The target is the large ribosomal subunit protein uL24 from Bacteria.

Target sequence: MNKMSIKKGDTVIVLSGKDKGKQGKVETVLPKEGKVVVEKVNVVSRHTKPRQQGDEGGIIKKEAPIYACKVMRVCPKCNKPTRPAHKLLADGKKVAVCKKCGAEI

Starting nanobody: QVQLVESGGGLVQPRGSLRLSCAASGFTSKYVPLSWYRQAPGKEREMVSTINTITGNINYSDSVKGRFTISRDNAKNTVYLHMNSLKPEDTAVYYCNAYSLDLDPWGQGTQVTVSS

Co-folded model of the target and the binder:
């Protein structure tokens, strides 16, 4: 369904919303939903179960998915946000190329 | 409104050292990636070093690895380029560049000349 250029391990910047301007690494890609999970982005609170008798549990924070269209990849070579171009390599693999510095990313 | 001011350039002997500074002002939020570029006479501008002030990612061009170090001082909104083991081929105008979602400002540059 969706062709996503963003992959696990990429650094992205959030373009809009409450997290605009935040950057983080992509931890998970959800292609069917067109979403990604980004480290330290869209953090929500969840209750934890008690671990042992007398433990009331607690509240933990965890990253929730966000739409991939709300982020832009940050080039690891020049540190600038970029919408990468794509090209086919001789072996048929498709790679992302930074439009701002030309590096394969 | 956003300004980048480079300083610290000058004439230096080969194998000498120099520290460039880039003072940034007018940003309304967090610092964005900051980069040093240089342009020698008759050559295209090239990246020297970059620091992503949010993620900490640092990169250097191959021509300066091991000799130059980029660093920052958050309290002063200043990025430094520490240049050691300078060579005549390092002679250039050095520019500071910052990037945010809305802005891509450049400084006016500072001249570095390494005598031959």
């Amino acid at each position: 369904m969706n062709k996503m250029s963003i992959k696990k391990g990429d650094t992205v910047i959030v373009l809009s919303g409450k997290d605009k301007g935040k950057q983080g690494k992509v931890e998970t890609v959800l292609p069917k939903e067109g979403k990604v999970v980004v480290e330290k982005v869209n953090v929500v609170s969840r209750h934890t179960k008690p671990r042992q008798q007398g433990d009331e549990g607690g509240i933990i924070k965890k990253e929730a998915p966000i739409y991939a269209c709300k982020v832009m990849r940050v080039c690891p070579k020049c540190n600038k946000p970029t919408r990468p171009a794509h090209k086919l390599l001789a072996d048929g693999k498709k790679v992302a190329v930074c439009k701002k510095c030309g590096a394969e990313i | 409104q956003v300004q980048l001011v480079e300083s610290g350039g000058g004439l230096v002997q080969p194998r000498g050292s120099l520290r460039l500074s880039c003072a940034a002002s007018g940003f309304t939020s967090k610092y964005v990636p900051l980069s040093w570029y240089r342009q020698a006479p008759g050559k295209e501008r090239e990246m020297v070093s970059t620091i992503n002030t949010i993620t900490g990612n640092i990169n250097y061009s191959d021509s300066v690895k091991g000799r130059f170090t980029i660093s920052r001082d958050n309290a002063k909104n200043t990025v430094y380029l520490h240049m050691n083991s300078l060579k005549p081929e390092d002679t250039a105008v050095y520019y500071c560049n910052a990037y945010s979602l809305d802005l891509d400002p450049w400084g006016q540059g500072t001249q570095v000349t390494v005598s031959s």

Nothing here was measured: the structures are computed models, and the effect of each mutation was inferred from how favorably a structure prediction model rated the interface.

## Design 1: tyrosine 99 to arginine

We began in CDR3 with tyrosine 99 to arginine. In the parent, the binder's Tyr99 packed against the target's Lys80 and Pro81 and hydrogen-bonded to its Lys100. The arginine variant's affinity probably sank far below the parent's, so tyrosine stayed. The model gave no trustworthy placement for the new side chain. One likely factor is charge: arginine is positive, and so are the two lysines that Tyr99 had been touching.

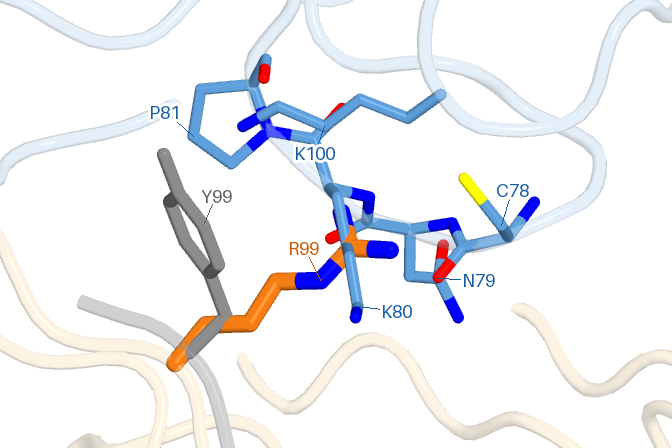
Tyrosine 99 to arginine, with the old side chain in gray, the new one in orange and the target's Cys78, Asn79, Lys80, Pro81 and Lys100 in blue. In every panel, a dashed line is a polar contact in that particular model; the text counts only contacts that most of the models share.

## Design 2: asparagine 97 to phenylalanine

Next, also in CDR3, came asparagine 97 to phenylalanine. Asn97 had made a hydrogen bond to the target's Lys80. As far as binding the target goes, this mutation was predicted to be strongly detrimental, and the parent was kept. Again the model could not settle on a pose. Phenylalanine is bulkier and its side chain cannot hydrogen-bond, so it probably could not stand in for asparagine beside a lysine.

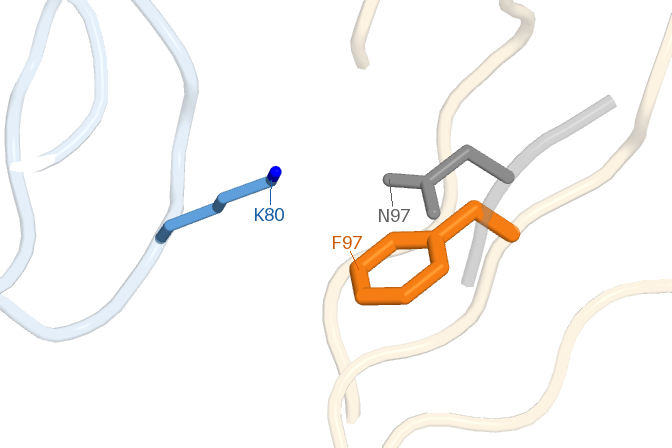
Asparagine 97 to phenylalanine, near the target's Lys80.

## Design 3: valine 32 to isoleucine, leucine 103 to glutamate

This design paired valine 32 to isoleucine in CDR1 with leucine 103 to glutamate in CDR3. Neither old residue had a lasting contact with the target. Carrying both mutations, the binder was predicted to bind better than the parent, so both were carried forward. Ile32 now packed against the target's Ile13 and Pro81, while Glu103 still touched nothing steadily. The slightly larger greasy side chain may have helped by reaching a greasy patch, but the two changes were never separated.

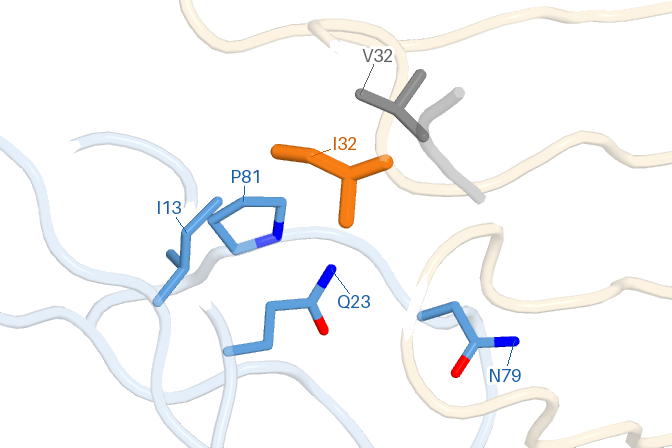
Valine 32 to isoleucine, with the target's Ile13, Gln23, Asn79 and Pro81.

## Design 4: proline 33 to methionine, serine 35 to alanine

Two CDR1 mutations came together here: proline 33 to methionine and serine 35 to alanine. In the new parent, Pro33 packed against the target's Asn79 and Lys80, and Ser35 only grazed Cys78. The pair, compared with the parent, was predicted to reduce affinity for the target by a large margin, and neither was kept. No reliable pose came back, so the contacts cannot say which change did the harm. Methionine is longer and more flexible than proline, which may have mattered.

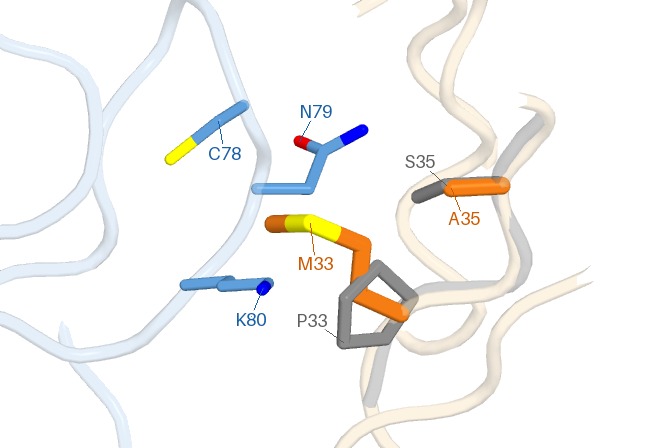
Proline 33 to methionine and serine 35 to alanine, with the target's Cys78, Asn79 and Lys80.

## Design 5: asparagine 97 to aspartate, tyrosine 99 to valine

Back in CDR3, we looked at asparagine 97 to aspartate together with tyrosine 99 to valine. Asn97 now made only slight contact with the target's Lys80, while Tyr99 kept its packing on Lys80 and Pro81 and its hydrogen bond to Lys100. With both mutations introduced, the predicted affinity of the binder for the target fell steeply, and the parent stood. The pose was unreliable. Valine has neither an aromatic ring nor a hydroxyl, a plausible reason for much of the loss, though aspartate's share is unknown.

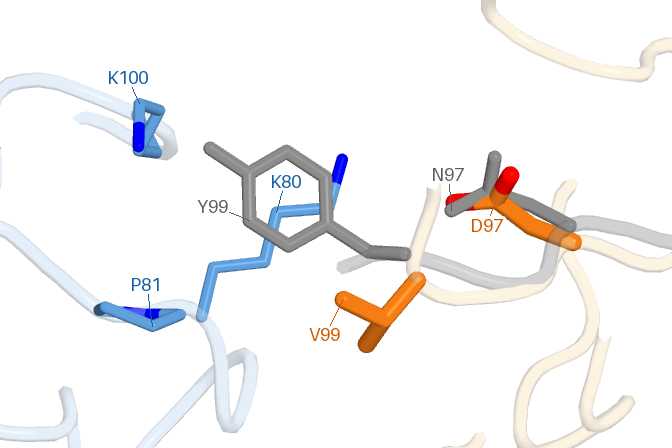
Asparagine 97 to aspartate and tyrosine 99 to valine, with the target's Lys80, Pro81 and Lys100.

## Design 6: isoleucine 54 to glycine

In CDR2, isoleucine 54 was changed to glycine. Ile54 had packed against the target's Gln23. The glycine variant's affinity probably rose above the parent's, and glycine was carried forward. What remained was a faint touch on Gln23. So a contact was lost and the prediction still improved; perhaps a greasy side chain against a polar glutamine was worth little.

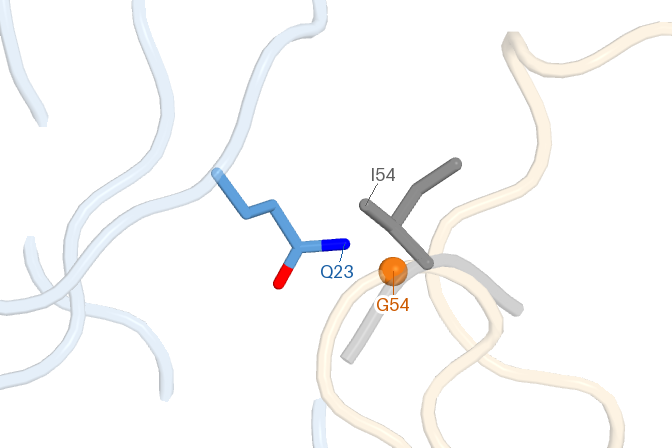
Isoleucine 54 to glycine, beside the target's Gln23.

## Design 7: threonine 53 to leucine, aspartate 102 to glutamate

Here threonine 53 to leucine in CDR2 joined aspartate 102 to glutamate in CDR3. Thr53 had brushed the target's Gln23; Asp102 had no steady contact. As far as binding the target goes, the pair was predicted to be beneficial, and both became part of the parent. Glu102 formed a salt bridge with the target's Lys20, Leu53 held nothing steadily, and Pro33 no longer packed on Lys80. Glutamate is one carbon longer than aspartate, which may have let its negative charge reach the lysine. Leucine's contribution is unresolved.

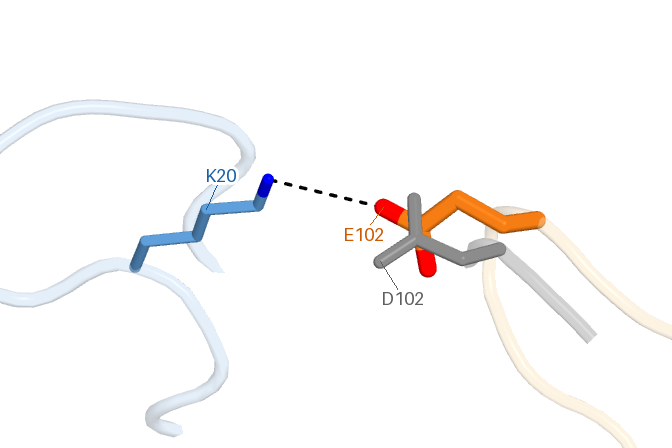
Aspartate 102 to glutamate, with the target's Lys20.

## Design 8: asparagine 52 to arginine, tyrosine 99 to asparagine

Asparagine 52 to arginine, in CDR2, was combined with tyrosine 99 to asparagine. Asn52 had hydrogen-bonded to the target's Gln23 and packed on its Asn79; Tyr99 had its usual contacts with Lys80, Pro81 and Lys100. Carrying both mutations, the binder was predicted to bind far worse than the parent, which remained in place. Neither new side chain could be placed with confidence. Losing the aromatic ring at 99 probably hurt, but arginine 52 cannot be judged separately.

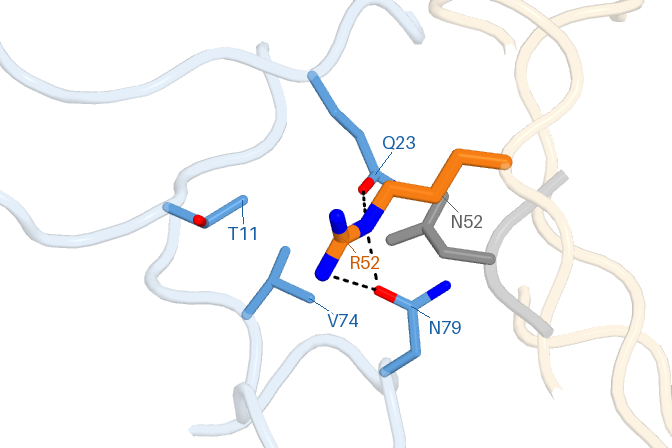
Asparagine 52 to arginine, with the target's Thr11, Gln23, Val74 and Asn79.

## Design 9: proline 33 to histidine, glutamate 102 to glutamine

This design put proline 33 to histidine in CDR1 and glutamate 102 to glutamine in CDR3. Pro33 packed on the target's Asn79, and Glu102 held the salt bridge to Lys20. The two mutations, compared with the parent, were predicted to reduce affinity for the target severely, so both were dropped. There was no dependable pose to read. Glutamine is neutral and cannot make a salt bridge, which may account for part of the drop.

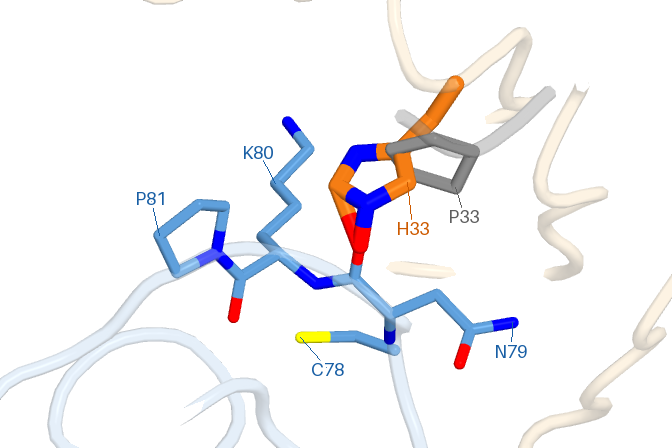
Proline 33 to histidine, with the target's Cys78, Asn79, Lys80 and Pro81.

## Design 10: isoleucine 32 to serine

Now isoleucine 32 was tested alone, changed to serine. Ile32 had packed against the target's Ile13 and Pro81. With serine introduced, the predicted affinity of the binder for the target fell sharply, and isoleucine stayed. Ser32 only skimmed Gln23. Elsewhere, Tyr99 lost its hydrogen bond to Lys100, although Asn97 regained one to Lys80. Serine is small and polar, so it probably could not replace the greasy contact.

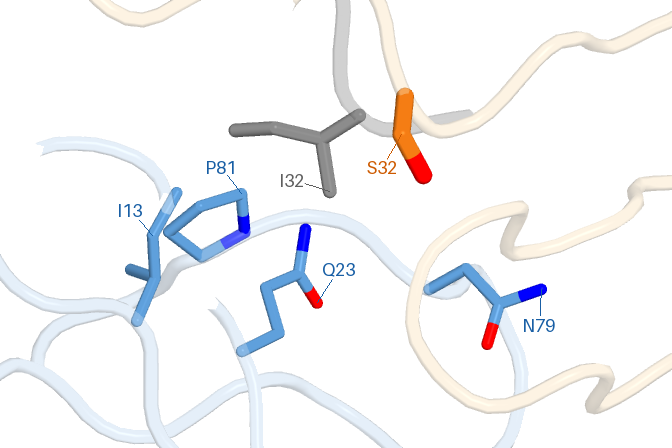
Isoleucine 32 to serine, with the target's Ile13, Gln23, Asn79 and Pro81.

## Design 11: isoleucine 32 to leucine, tyrosine 99 to glutamate

Isoleucine 32 to leucine came with tyrosine 99 to glutamate. The old residues were Ile32, against the target's Ile13 and Pro81, and Tyr99, against Lys80, Pro81 and Lys100. The double variant's affinity probably sank far below the parent's, and neither mutation was kept. Leu32 had no steady contact. Glu99 did form salt bridges with Lys80 and Lys100, but lost the packing on Pro81. Opposite charge alone apparently did not make up for what was lost.

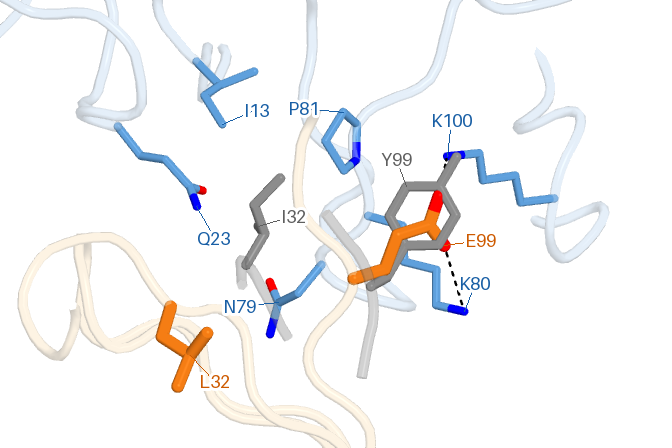
Isoleucine 32 to leucine and tyrosine 99 to glutamate, with the target's Ile13, Gln23, Asn79, Lys80, Pro81 and Lys100.

## Design 12: isoleucine 51 to asparagine

In CDR2, isoleucine 51 was changed to asparagine. Ile51 had only a marginal contact with the target's Asn79. As far as binding the target goes, the mutation was predicted to be detrimental, and the parent stood. Asn51 kept the same marginal contact, and Thr50 even gained packing on Asn79. The contacts do not explain the loss.

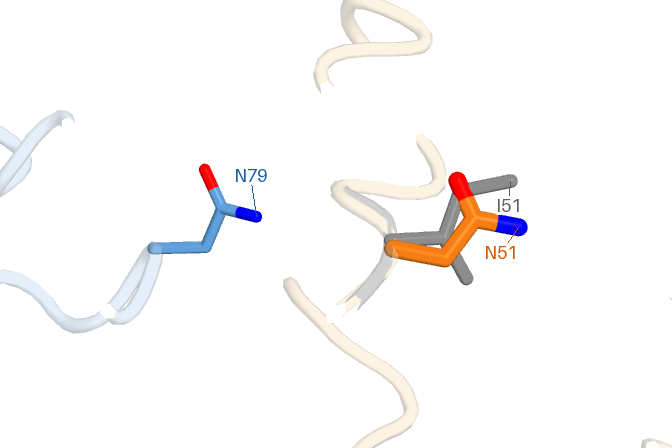
Isoleucine 51 to asparagine, near the target's Asn79.

## Design 13: tyrosine 99 to glutamine

Tyrosine 99 was changed again, alone, to glutamine. The parent's Tyr99 packed on the target's Lys80 and Pro81 and hydrogen-bonded to Lys100. Carrying glutamine, the binder was predicted to bind far worse than the parent, so tyrosine was retained. Gln99 still packed on Lys80 and Pro81, but the Lys100 bond was gone. Glutamine is polar without being aromatic, and that probably was not enough.

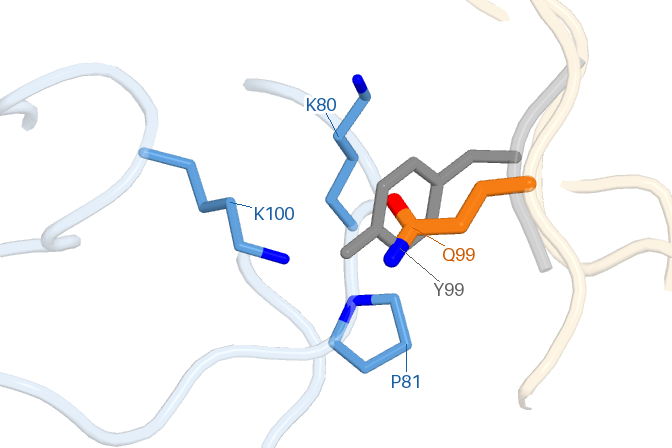
Tyrosine 99 to glutamine, with the target's Lys80, Pro81 and Lys100.

## Design 14: glycine 54 to alanine, tyrosine 99 to phenylalanine

Glycine 54 to alanine was paired with tyrosine 99 to phenylalanine. Gly54 barely met the target's Gln23; Tyr99 had its packing and its Lys100 hydrogen bond. The pair, compared with the parent, was predicted to reduce affinity for the target greatly, and neither was adopted. Ala54 packed on Gln23, and Phe99 kept Lys80 and Pro81 but not the bond to Lys100. Phenylalanine lacks tyrosine's hydroxyl, a likely part of the problem, though alanine may have contributed.

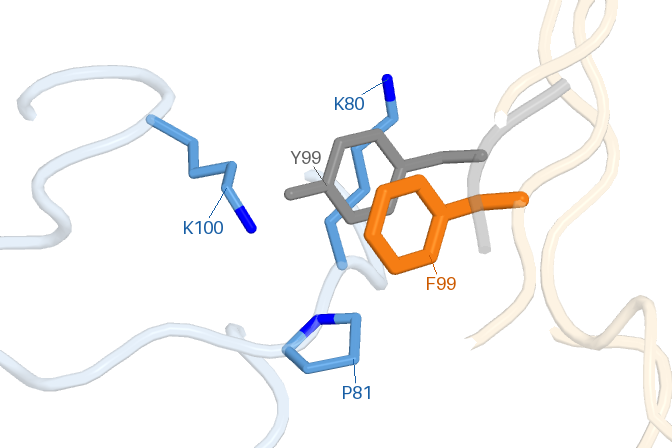
Tyrosine 99 to phenylalanine, with the target's Lys80, Pro81 and Lys100.

## Design 15: isoleucine 32 to tyrosine, proline 33 to valine

Two CDR1 neighbors changed together: isoleucine 32 to tyrosine and proline 33 to valine. Ile32 packed on the target's Ile13 and Pro81, Pro33 on its Asn79. With both introduced, the predicted affinity of the binder for the target fell, and the parent was kept. Tyr32 held Ile13 but not Pro81, Val33 kept Asn79, and framework Met47 lost its packing on Cys78. Tyrosine's greater bulk may have suited this spot less well, but the pair cannot be split.

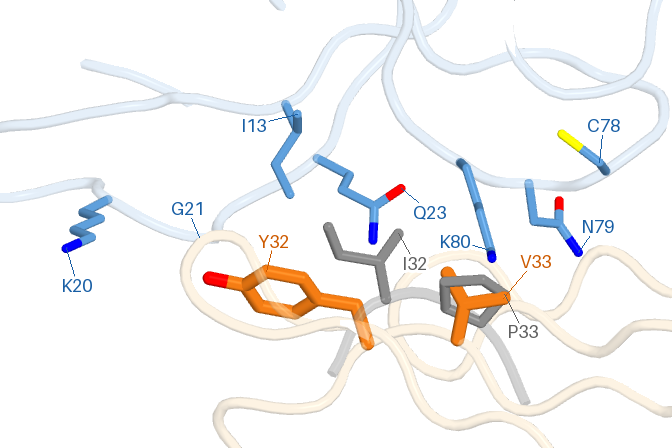
Isoleucine 32 to tyrosine and proline 33 to valine, with the target's Ile13, Lys20, Gly21, Gln23, Cys78, Asn79 and Lys80.

## Design 16: asparagine 57 to histidine

Last came asparagine 57 to histidine in CDR2. Asn57's side chain hydrogen-bonded to the backbone of the target's Pro76 and to Asn79, and its own backbone made another bond to Asn79. The histidine variant's affinity probably stayed level with the parent's, so asparagine was left in place. His57 kept the Pro76 bond and the backbone bond, and packed on Pro76 in place of the lost side-chain bond to Asn79. That trade may explain the even result.

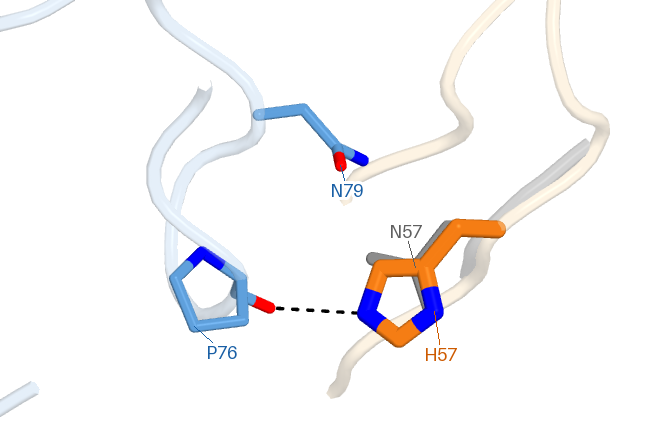
Asparagine 57 to histidine, with the target's Pro76 and Asn79.

## Where the parent ended up

The best design was the parent left by design 7, carrying isoleucine 32, leucine 53, glycine 54, glutamate 102 and glutamate 103. It was predicted to bind far better than the starting nanobody.

Final sequence: QVQLVESGGGLVQPRGSLRLSCAASGFTSKYIPLSWYRQAPGKEREMVSTINLGTGNINYSDSVKGRFTISRDNAKNTVYLHMNSLKPEDTAVYYCNAYSLEEDPWGQGTQVTVSS

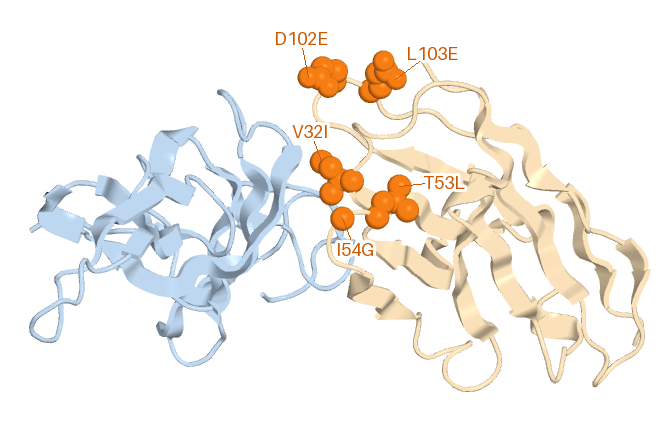
The whole final complex, target in pale blue and binder in pale orange, with the side chains that differ from the start as orange spheres.

## What this target wants from a binder

The predictions favor a tyrosine at 99 above all. Six replacements all fell far, two of them tested alone, and those that kept packing or gained opposite charge fell too. The site seems to want an aromatic ring and a hydroxyl together, near Lys80, Pro81 and Lys100.

Position 32 favors isoleucine against Ile13 and Pro81. Serine alone was far worse; leucine and tyrosine also lost, but in pairs. Proline 33 looks best left alone, though each of its replacements came with another mutation. At 97, asparagine is favored over phenylalanine, with aspartate less certain.

In CDR2, glycine at 54 was favored over isoleucine, isoleucine at 51 over asparagine, and position 57 accepted asparagine or histidine equally. Glutamate at 102, facing Lys20, is promising but was never isolated.

What to avoid, on these predictions, is giving up Tyr99 for a single kind of contact, putting a small polar residue at 32, or assuming that more contacts always mean better binding.